Student: The target is a DUF2835 family protein from Pseudomonadota.

Target sequence: MQRHRFSIDISADTFLRYYRGVASAVIVRGEDGRTIQLPAKHFRPFVTAAGVSGRFELLLDANGKLIELRRL

Starting nanobody: EVQLVESGGGLVQPGGSLTLSCAASGFTISDDAPAWYRQAPGKKRELVAGVTFNGYAQYMDSVKGRFTISRDNAKNSVYLQMNSLRAEDTAVYYCAALDLVKDLRLYWGQGTLVTVSS

Co-folded model of the target and the binder:
């Protein structure tokens, strides 16, 4: 199990650019300095008309498959 | 044709209350993330309140406890209840909605003026 924490602050227009490209990934930098690419669809529950902002925790299984994305 | 139409603005004394309404047509507000923005003269437009796609309301710090965003899905409308109004709340208020289902875009209303003055 891999655990990553990151912060994001992107506008609605920026989120739409990622979201319109269904295979497109949002690129975030983890608190450990690693770059993480995550499909925009996983952020959908947290989206407002202002976009997406906040601190998040990403849990992946041993194969790198998404287990959970949650807002901290 | 997608439209957001604000109403309910006006002149009110400090400490008073107003309810702003935003009626949506051409799309379903319950499938979107609605929000209220405001712009005072000479200021940048700022987010006042919004609802996340999973239903949580968020507020700017200066309005927390005084303003409440809500929606009525049967009327395809979103509301902003504004209580304990202050002169600093004077602005044009705009309804916005982020559509992630059909059109994948951010829609804006025309604005409604709220003036808080003695």
């Amino acid at each position: 199990m891999q655990r990553h924490r990151f912060s994001i602050d992107i506008s609605a227009d920026t989120f739409l650019r990622y979201y319109r490209g269904v295979a497109s990934a949002v690129i975030v930098r983890g608190e450990d300095g690693r770059t993480i690419q995550l499909p925009a669809k996983h952020f959908r529950p947290f989206v407002t008309a202002a976009g997406v902002s906040g601190r998040f925790e990403l849990l992946l299984d041993a194969n790198g498959k998404l287990i959970e994305l949650r807002r901290l | 044709e997608v439209q957001l139409v604000e109403s309910g603005g006006g002149l009110v004394q400090p400490g008073g209350s107003l309810t702003l309404s935003c009626a949506a047509s051409g799309f379903t507000i319950s499938d979107d993330a609605p929000a209220w923005y405001r712009q005072a003269p000479g200021k940048k437009r700022e987010l006042v309140a919004g609802v996340t796609f999973n239903g949580y309301a968020q507020y700017m710090d200066s309005v927390k406890g005084r303003f409440t965003i809500s929606r009525d899905n049967a009327k395809n409308s979103v509301y902003l209840q504004m209580n304990s109004l202050r002169a600093e709340d004077t602005a044009v208020y705009y309804c916005a909605a982020l559509d992630l289902v059909k059109d994948l875009r951010l829609y804006w209303g025309q604005g409604t003026l709220v003036t808080v003055s003695s």

Tutor: All structures and effects of sequence changes here are computed predictions, not measurements.

Student: Numbering each chain sequentially, what do p.Asn54Tyr in the binder's CDR2 and p.Leu98Ile in its CDR3 do?

Tutor: Together they are expected to reduce affinity. Neither this design nor the starting one has a reliable placement on the target, so contacts cannot say why.

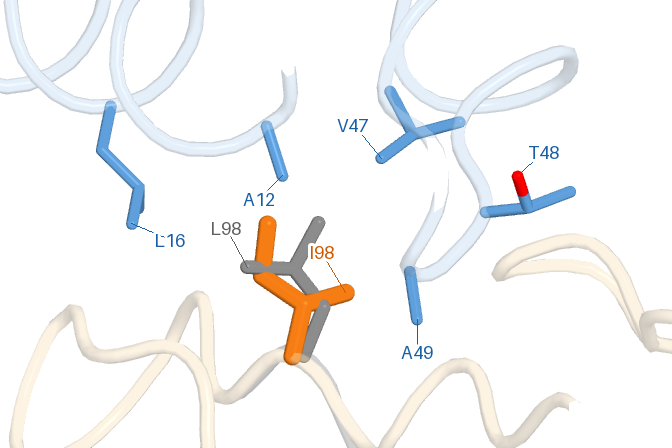
Close-up of p.Leu98Ile (old side chain gray, new orange) with target Ala12, Leu16 and Val47–Ala49 (blue). These views use one predicted model apiece and draw its polar contacts as dashes; only those that persist from model to model count as bonds in the text.

Student: What about p.Leu98Tyr with p.Leu104Pro, both in CDR3?

Tutor: The pair comes out behind in the prediction. The pose stays uncertain, and neither change can be blamed individually.

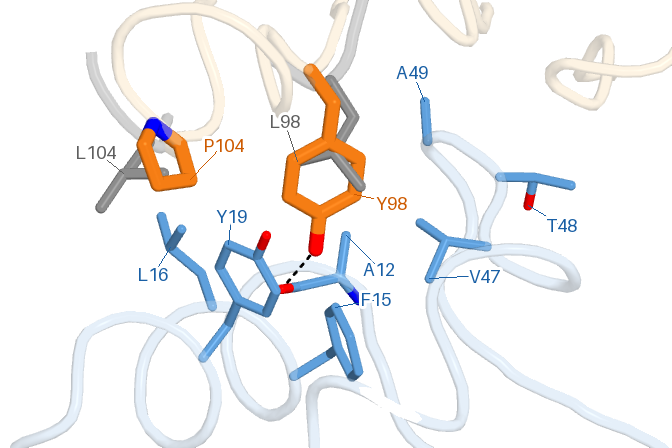
Changes p.Leu98Tyr and p.Leu104Pro with target residues including Phe15, Leu16, Tyr19 and Val47.

Student: And p.Leu104Ile?

Tutor: Predicted affinity is about the same. Swapping these hydrophobic isomers leaves the placement unresolved.

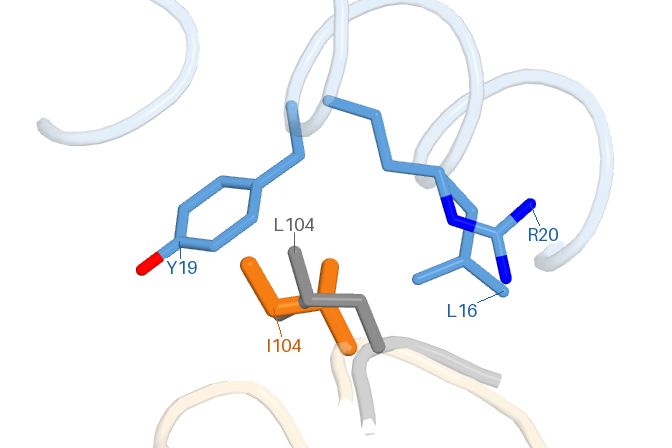
Change p.Leu104Ile with target Leu16, Tyr19 and Arg20.

Student: How does p.Asn54Trp fare with p.Arg105Ala in CDR3?

Tutor: The calculation disfavors it. CDR2 gains bulk and CDR3 loses a positive charge, but no dependable pose shows which matters.

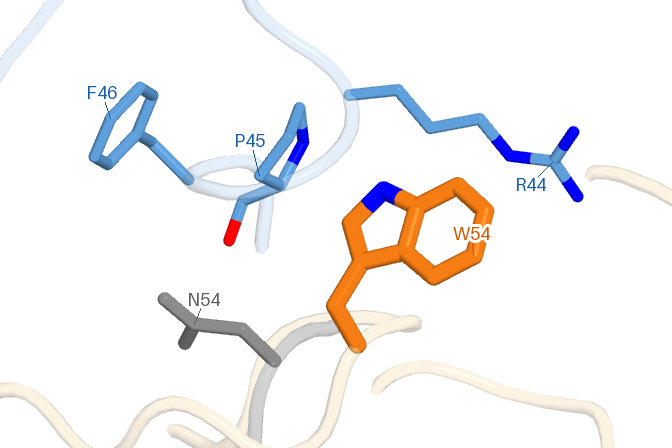
Change p.Asn54Trp with target Arg44, Pro45 and Phe46.

Student: What does p.Phe53Ile do in CDR2?

Tutor: It comes out level in the prediction. With a branched aliphatic group replacing the ring, the binder still has no settled position.

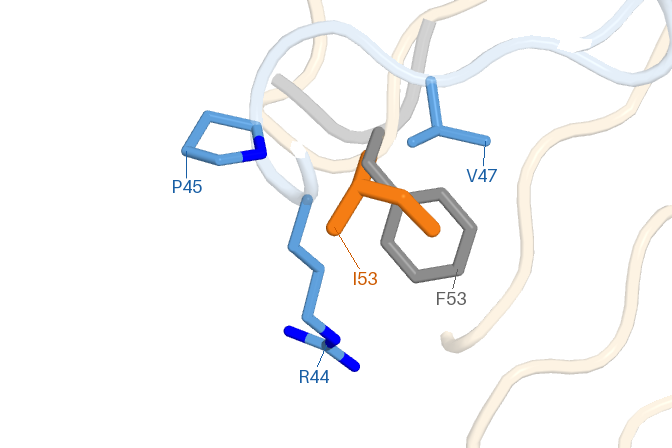
Change p.Phe53Ile with target Arg44, Pro45 and Val47.

Student: And p.Gln58Glu, in the same loop?

Tutor: The modelled interaction is essentially unchanged. Adding a negative charge does not resolve the pose, and the starting design remains the incumbent.

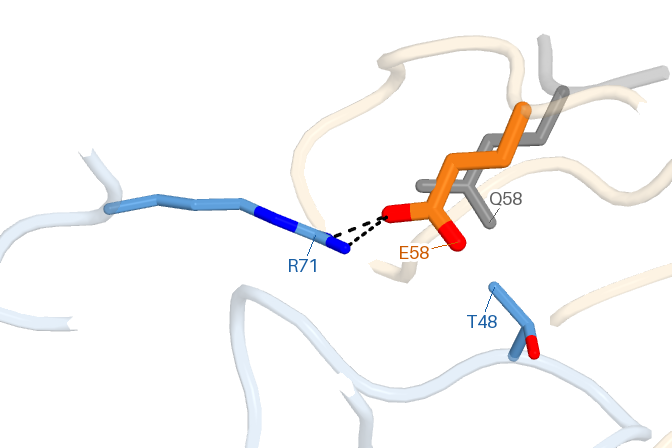
Change p.Gln58Glu with target Thr48 and Arg71.

Student: What about p.Thr52Ala, also in CDR2?

Tutor: It is expected to enhance affinity, and this design becomes the incumbent. A credible pose appears, with binder Ala52 resting against target Phe46. A small methyl group may fit beside that ring better than threonine's branched, hydroxyl-bearing side chain.

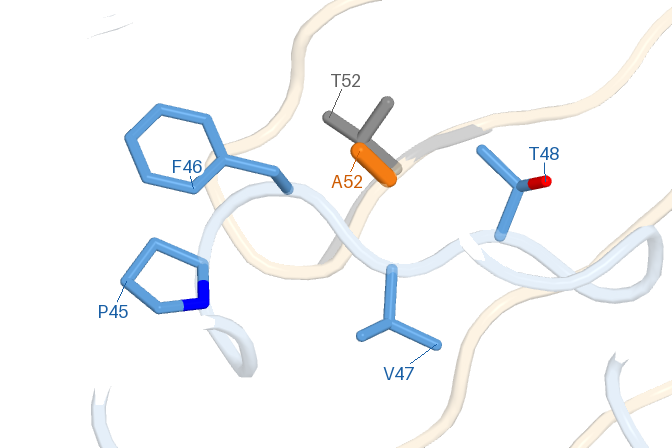
Change p.Thr52Ala with target Pro45, Phe46, Val47 and Thr48.

Student: Building on that, what do p.Ala33Gly in CDR1 and p.Asn54Tyr do?

Tutor: The modelled interaction gets weaker. In the incumbent, binder Ala33 touches target Thr48, while binder Asn54 lies against target Pro45 and hydrogen-bonds to its backbone through both main chain and side chain. The new design has no trustworthy pose. Losing asparagine's amide could be responsible, but the two changes are not separated here.

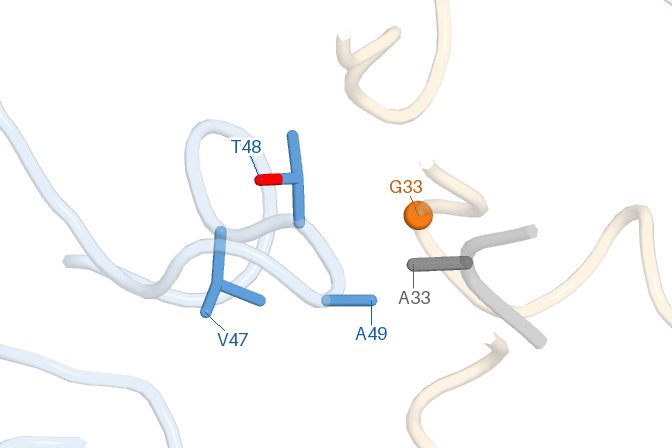
Change p.Ala33Gly with target Val47, Thr48 and Ala49.

Student: And p.Asp31Gly in CDR1?

Tutor: Expected affinity hardly moves, so Asp31 stays. Aspartate and glycine both merely graze target Arg44, suggesting that the position contributes little in this design.

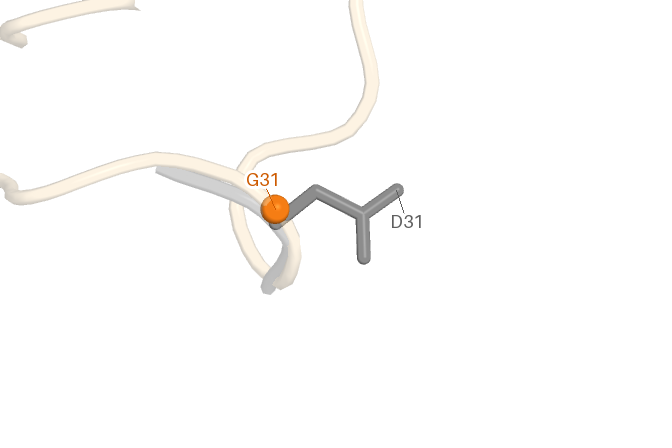
Change p.Asp31Gly, with no target residue near enough to draw.

Student: What happens with p.Ala35Arg, also in CDR1?

Tutor: It comes out far behind in the prediction. Binder Ala35 just brushes target Ala49, and with arginine the placement becomes uncertain. There is probably too little room for a long, charged side chain.

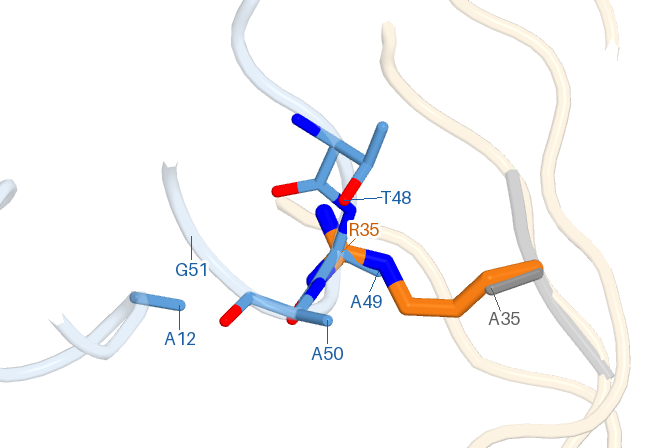
Change p.Ala35Arg laid onto the earlier design's pose, with target Ala12 and Thr48–Gly51.

Student: What about p.Asn54Trp on its own?

Tutor: It is expected to reduce affinity sharply. Asparagine's hydrogen bonds and packing with target Pro45 give way to an unresolved pose. Every design with tyrosine or tryptophan here has fallen behind, suggesting that this stretch of target backbone suits a compact amide better than a large ring.

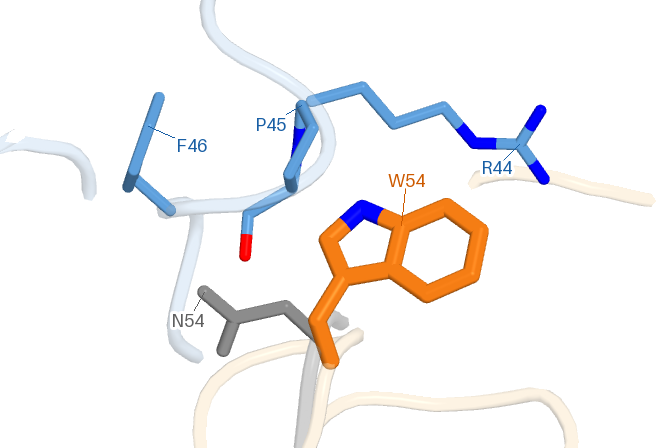
Change p.Asn54Trp beside target Arg44, Pro45 and Phe46.

Student: And p.Ala33Gly with p.Pro34Leu in CDR1?

Tutor: The calculation favors the pair, and both carry forward. Gly33 only skims target Val47, Thr48 and Ala49, where alanine rested on Thr48. But Leu34 forms a main-chain hydrogen bond with target Ala49, whereas proline had no lasting contact. Leucine has the backbone NH that proline lacks, and glycine may help the loop adjust, though neither earns the credit alone.

Binder Ala35, Tyr56 and Leu98 also gain packing against target Ala49, Arg71 and Val47, respectively. In exchange, binder Tyr37 loses its hydrogen bond to the Ala49 backbone, and binder Phe53 loses its packing against Val47.

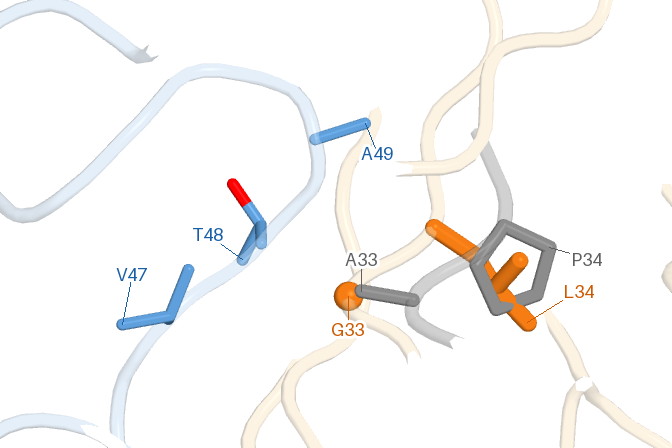
Changes p.Ala33Gly and p.Pro34Leu with target Val47, Thr48 and Ala49.

Student: What does p.Phe53Ile do in this background?

Tutor: The modelled interaction gets stronger, giving a new incumbent. Isoleucine sits against target Arg44 and Pro45 as phenylalanine did, and binder Gln58 gains a hydrogen bond to target Ser53. The smaller side chain may let CDR2 seat better. This change was neutral in the starting design, so its value appears to depend on context.

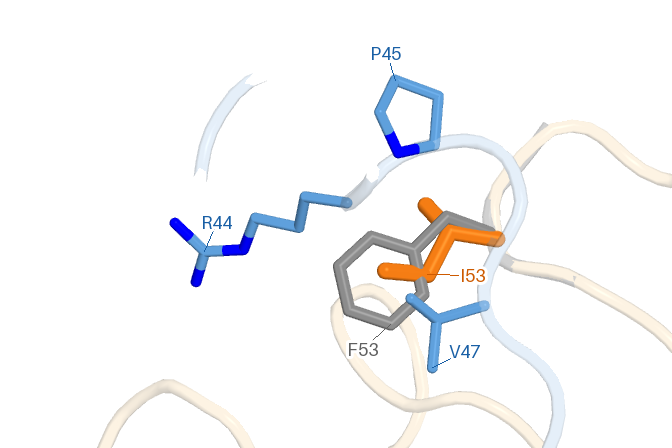
Change p.Phe53Ile beside target Arg44, Pro45 and Val47.

Student: How about p.Ser30Ile in CDR1 with p.Leu104Pro?

Tutor: The prediction is roughly a tie, so neither is kept. Neither residue at position 30 engages the target steadily. Pro104, like leucine, lies against target Tyr19 and Arg20 and hydrogen-bonds to Arg20 through its backbone. Binder Val101 gains packing with target Arg44, while binder Leu106 loses it with target Ala49, perhaps an even trade.

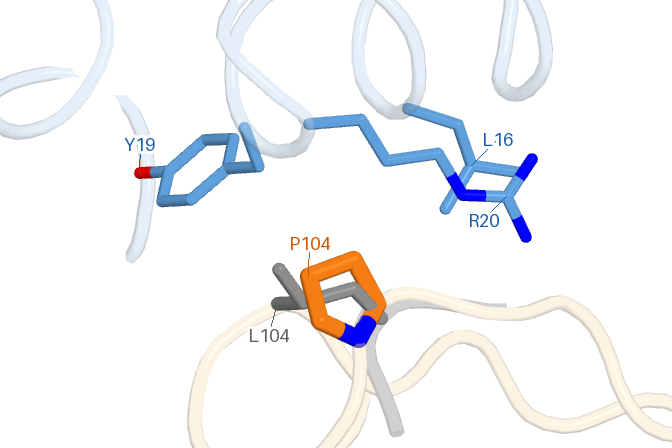
Change p.Leu104Pro with target Leu16, Tyr19 and Arg20.

Student: And p.Asp32Ala in CDR1 with p.Gln58Glu?

Tutor: This design comes out ahead in the prediction and becomes the incumbent. Position 32 has no persistent target contact before or after. Glu58 hydrogen-bonds to target Thr48, where glutamine reached Ser53, and binder Ile53 gains a main-chain hydrogen bond with target Pro45. A carboxylate is a good acceptor and may suit Thr48, but removing Asp32 could also matter, and p.Gln58Glu alone was neutral in the starting design.

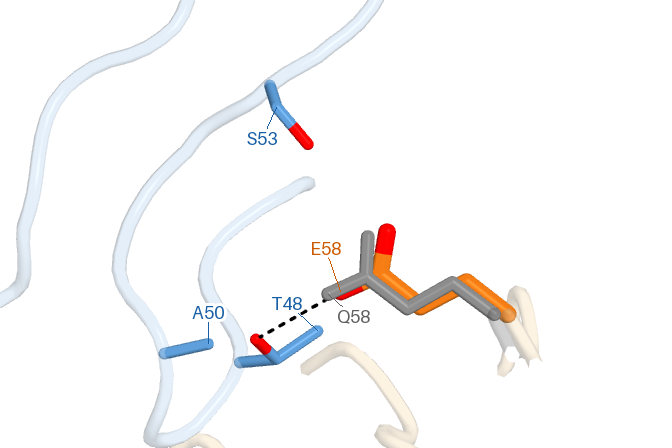
Change p.Gln58Glu with target Thr48, Ala50 and Ser53.

Student: What about p.Ala57Thr in CDR2?

Tutor: The calculation has no real preference, and the incumbent stays. Neither residue makes sustained contact with the target.

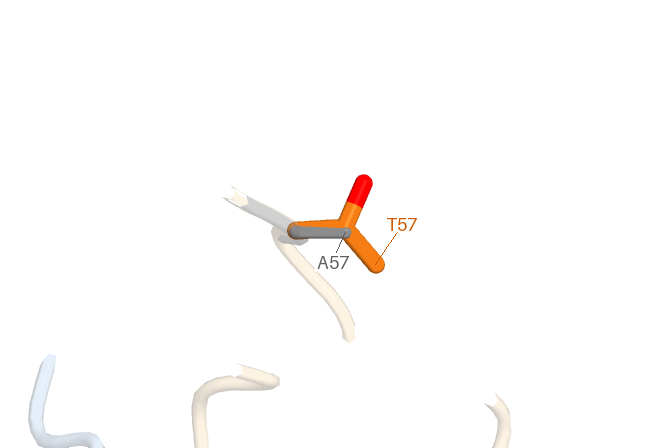
Change p.Ala57Thr, with no target residue close enough to show.

Student: Which design is best overall?

Tutor: The one carrying p.Asp32Ala, p.Ala33Gly, p.Pro34Leu, p.Thr52Ala, p.Phe53Ile and p.Gln58Glu. It comes out far ahead of the start in the prediction, with a confidently modelled interface.

Its sequence: EVQLVESGGGLVQPGGSLTLSCAASGFTISDAGLAWYRQAPGKKRELVAGVAINGYAEYMDSVKGRFTISRDNAKNSVYLQMNSLRAEDTAVYYCAALDLVKDLRLYWGQGTLVTVSS

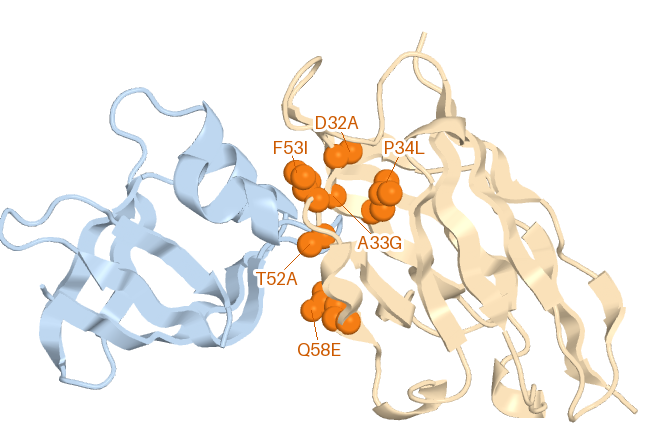
The whole final complex, with the target pale blue, the binder pale orange and side chains differing from the start as orange spheres.

Student: So what does this target want from a binder?

Tutor: The predictions favor backbone pairing along target Pro45 to Ala49. Binder Ile53 bonds with Pro45 and Val47, Asn54 with Pro45, and Leu34 with Ala49. Around these bonds they favor small alanines at 35 and 52, a branched aliphatic residue at 53, a compact amide at 54, and Gly33 together with Leu34.

CDR3 supplies hydrophobic packing in the model. Leu98 meets target Ala12, Leu16, Val47 and Ala49; Leu100 meets Phe15, Tyr19 and Val47; Leu104 meets Tyr19 and Arg20; and Leu106 meets Ala49. Binder Tyr56 and framework Leu47 rest against target Arg71 and Ala50, respectively. Binder Glu58 hydrogen-bonds to target Thr48, and binder Asp31 forms a salt bridge with target Arg44, although glycine did as well there in an earlier design.

The predictions argue against replacing Leu98, tentatively, since it only changed alongside other residues. Most clearly, they favor keeping large aromatic rings out of position 54 and arginine out of position 35.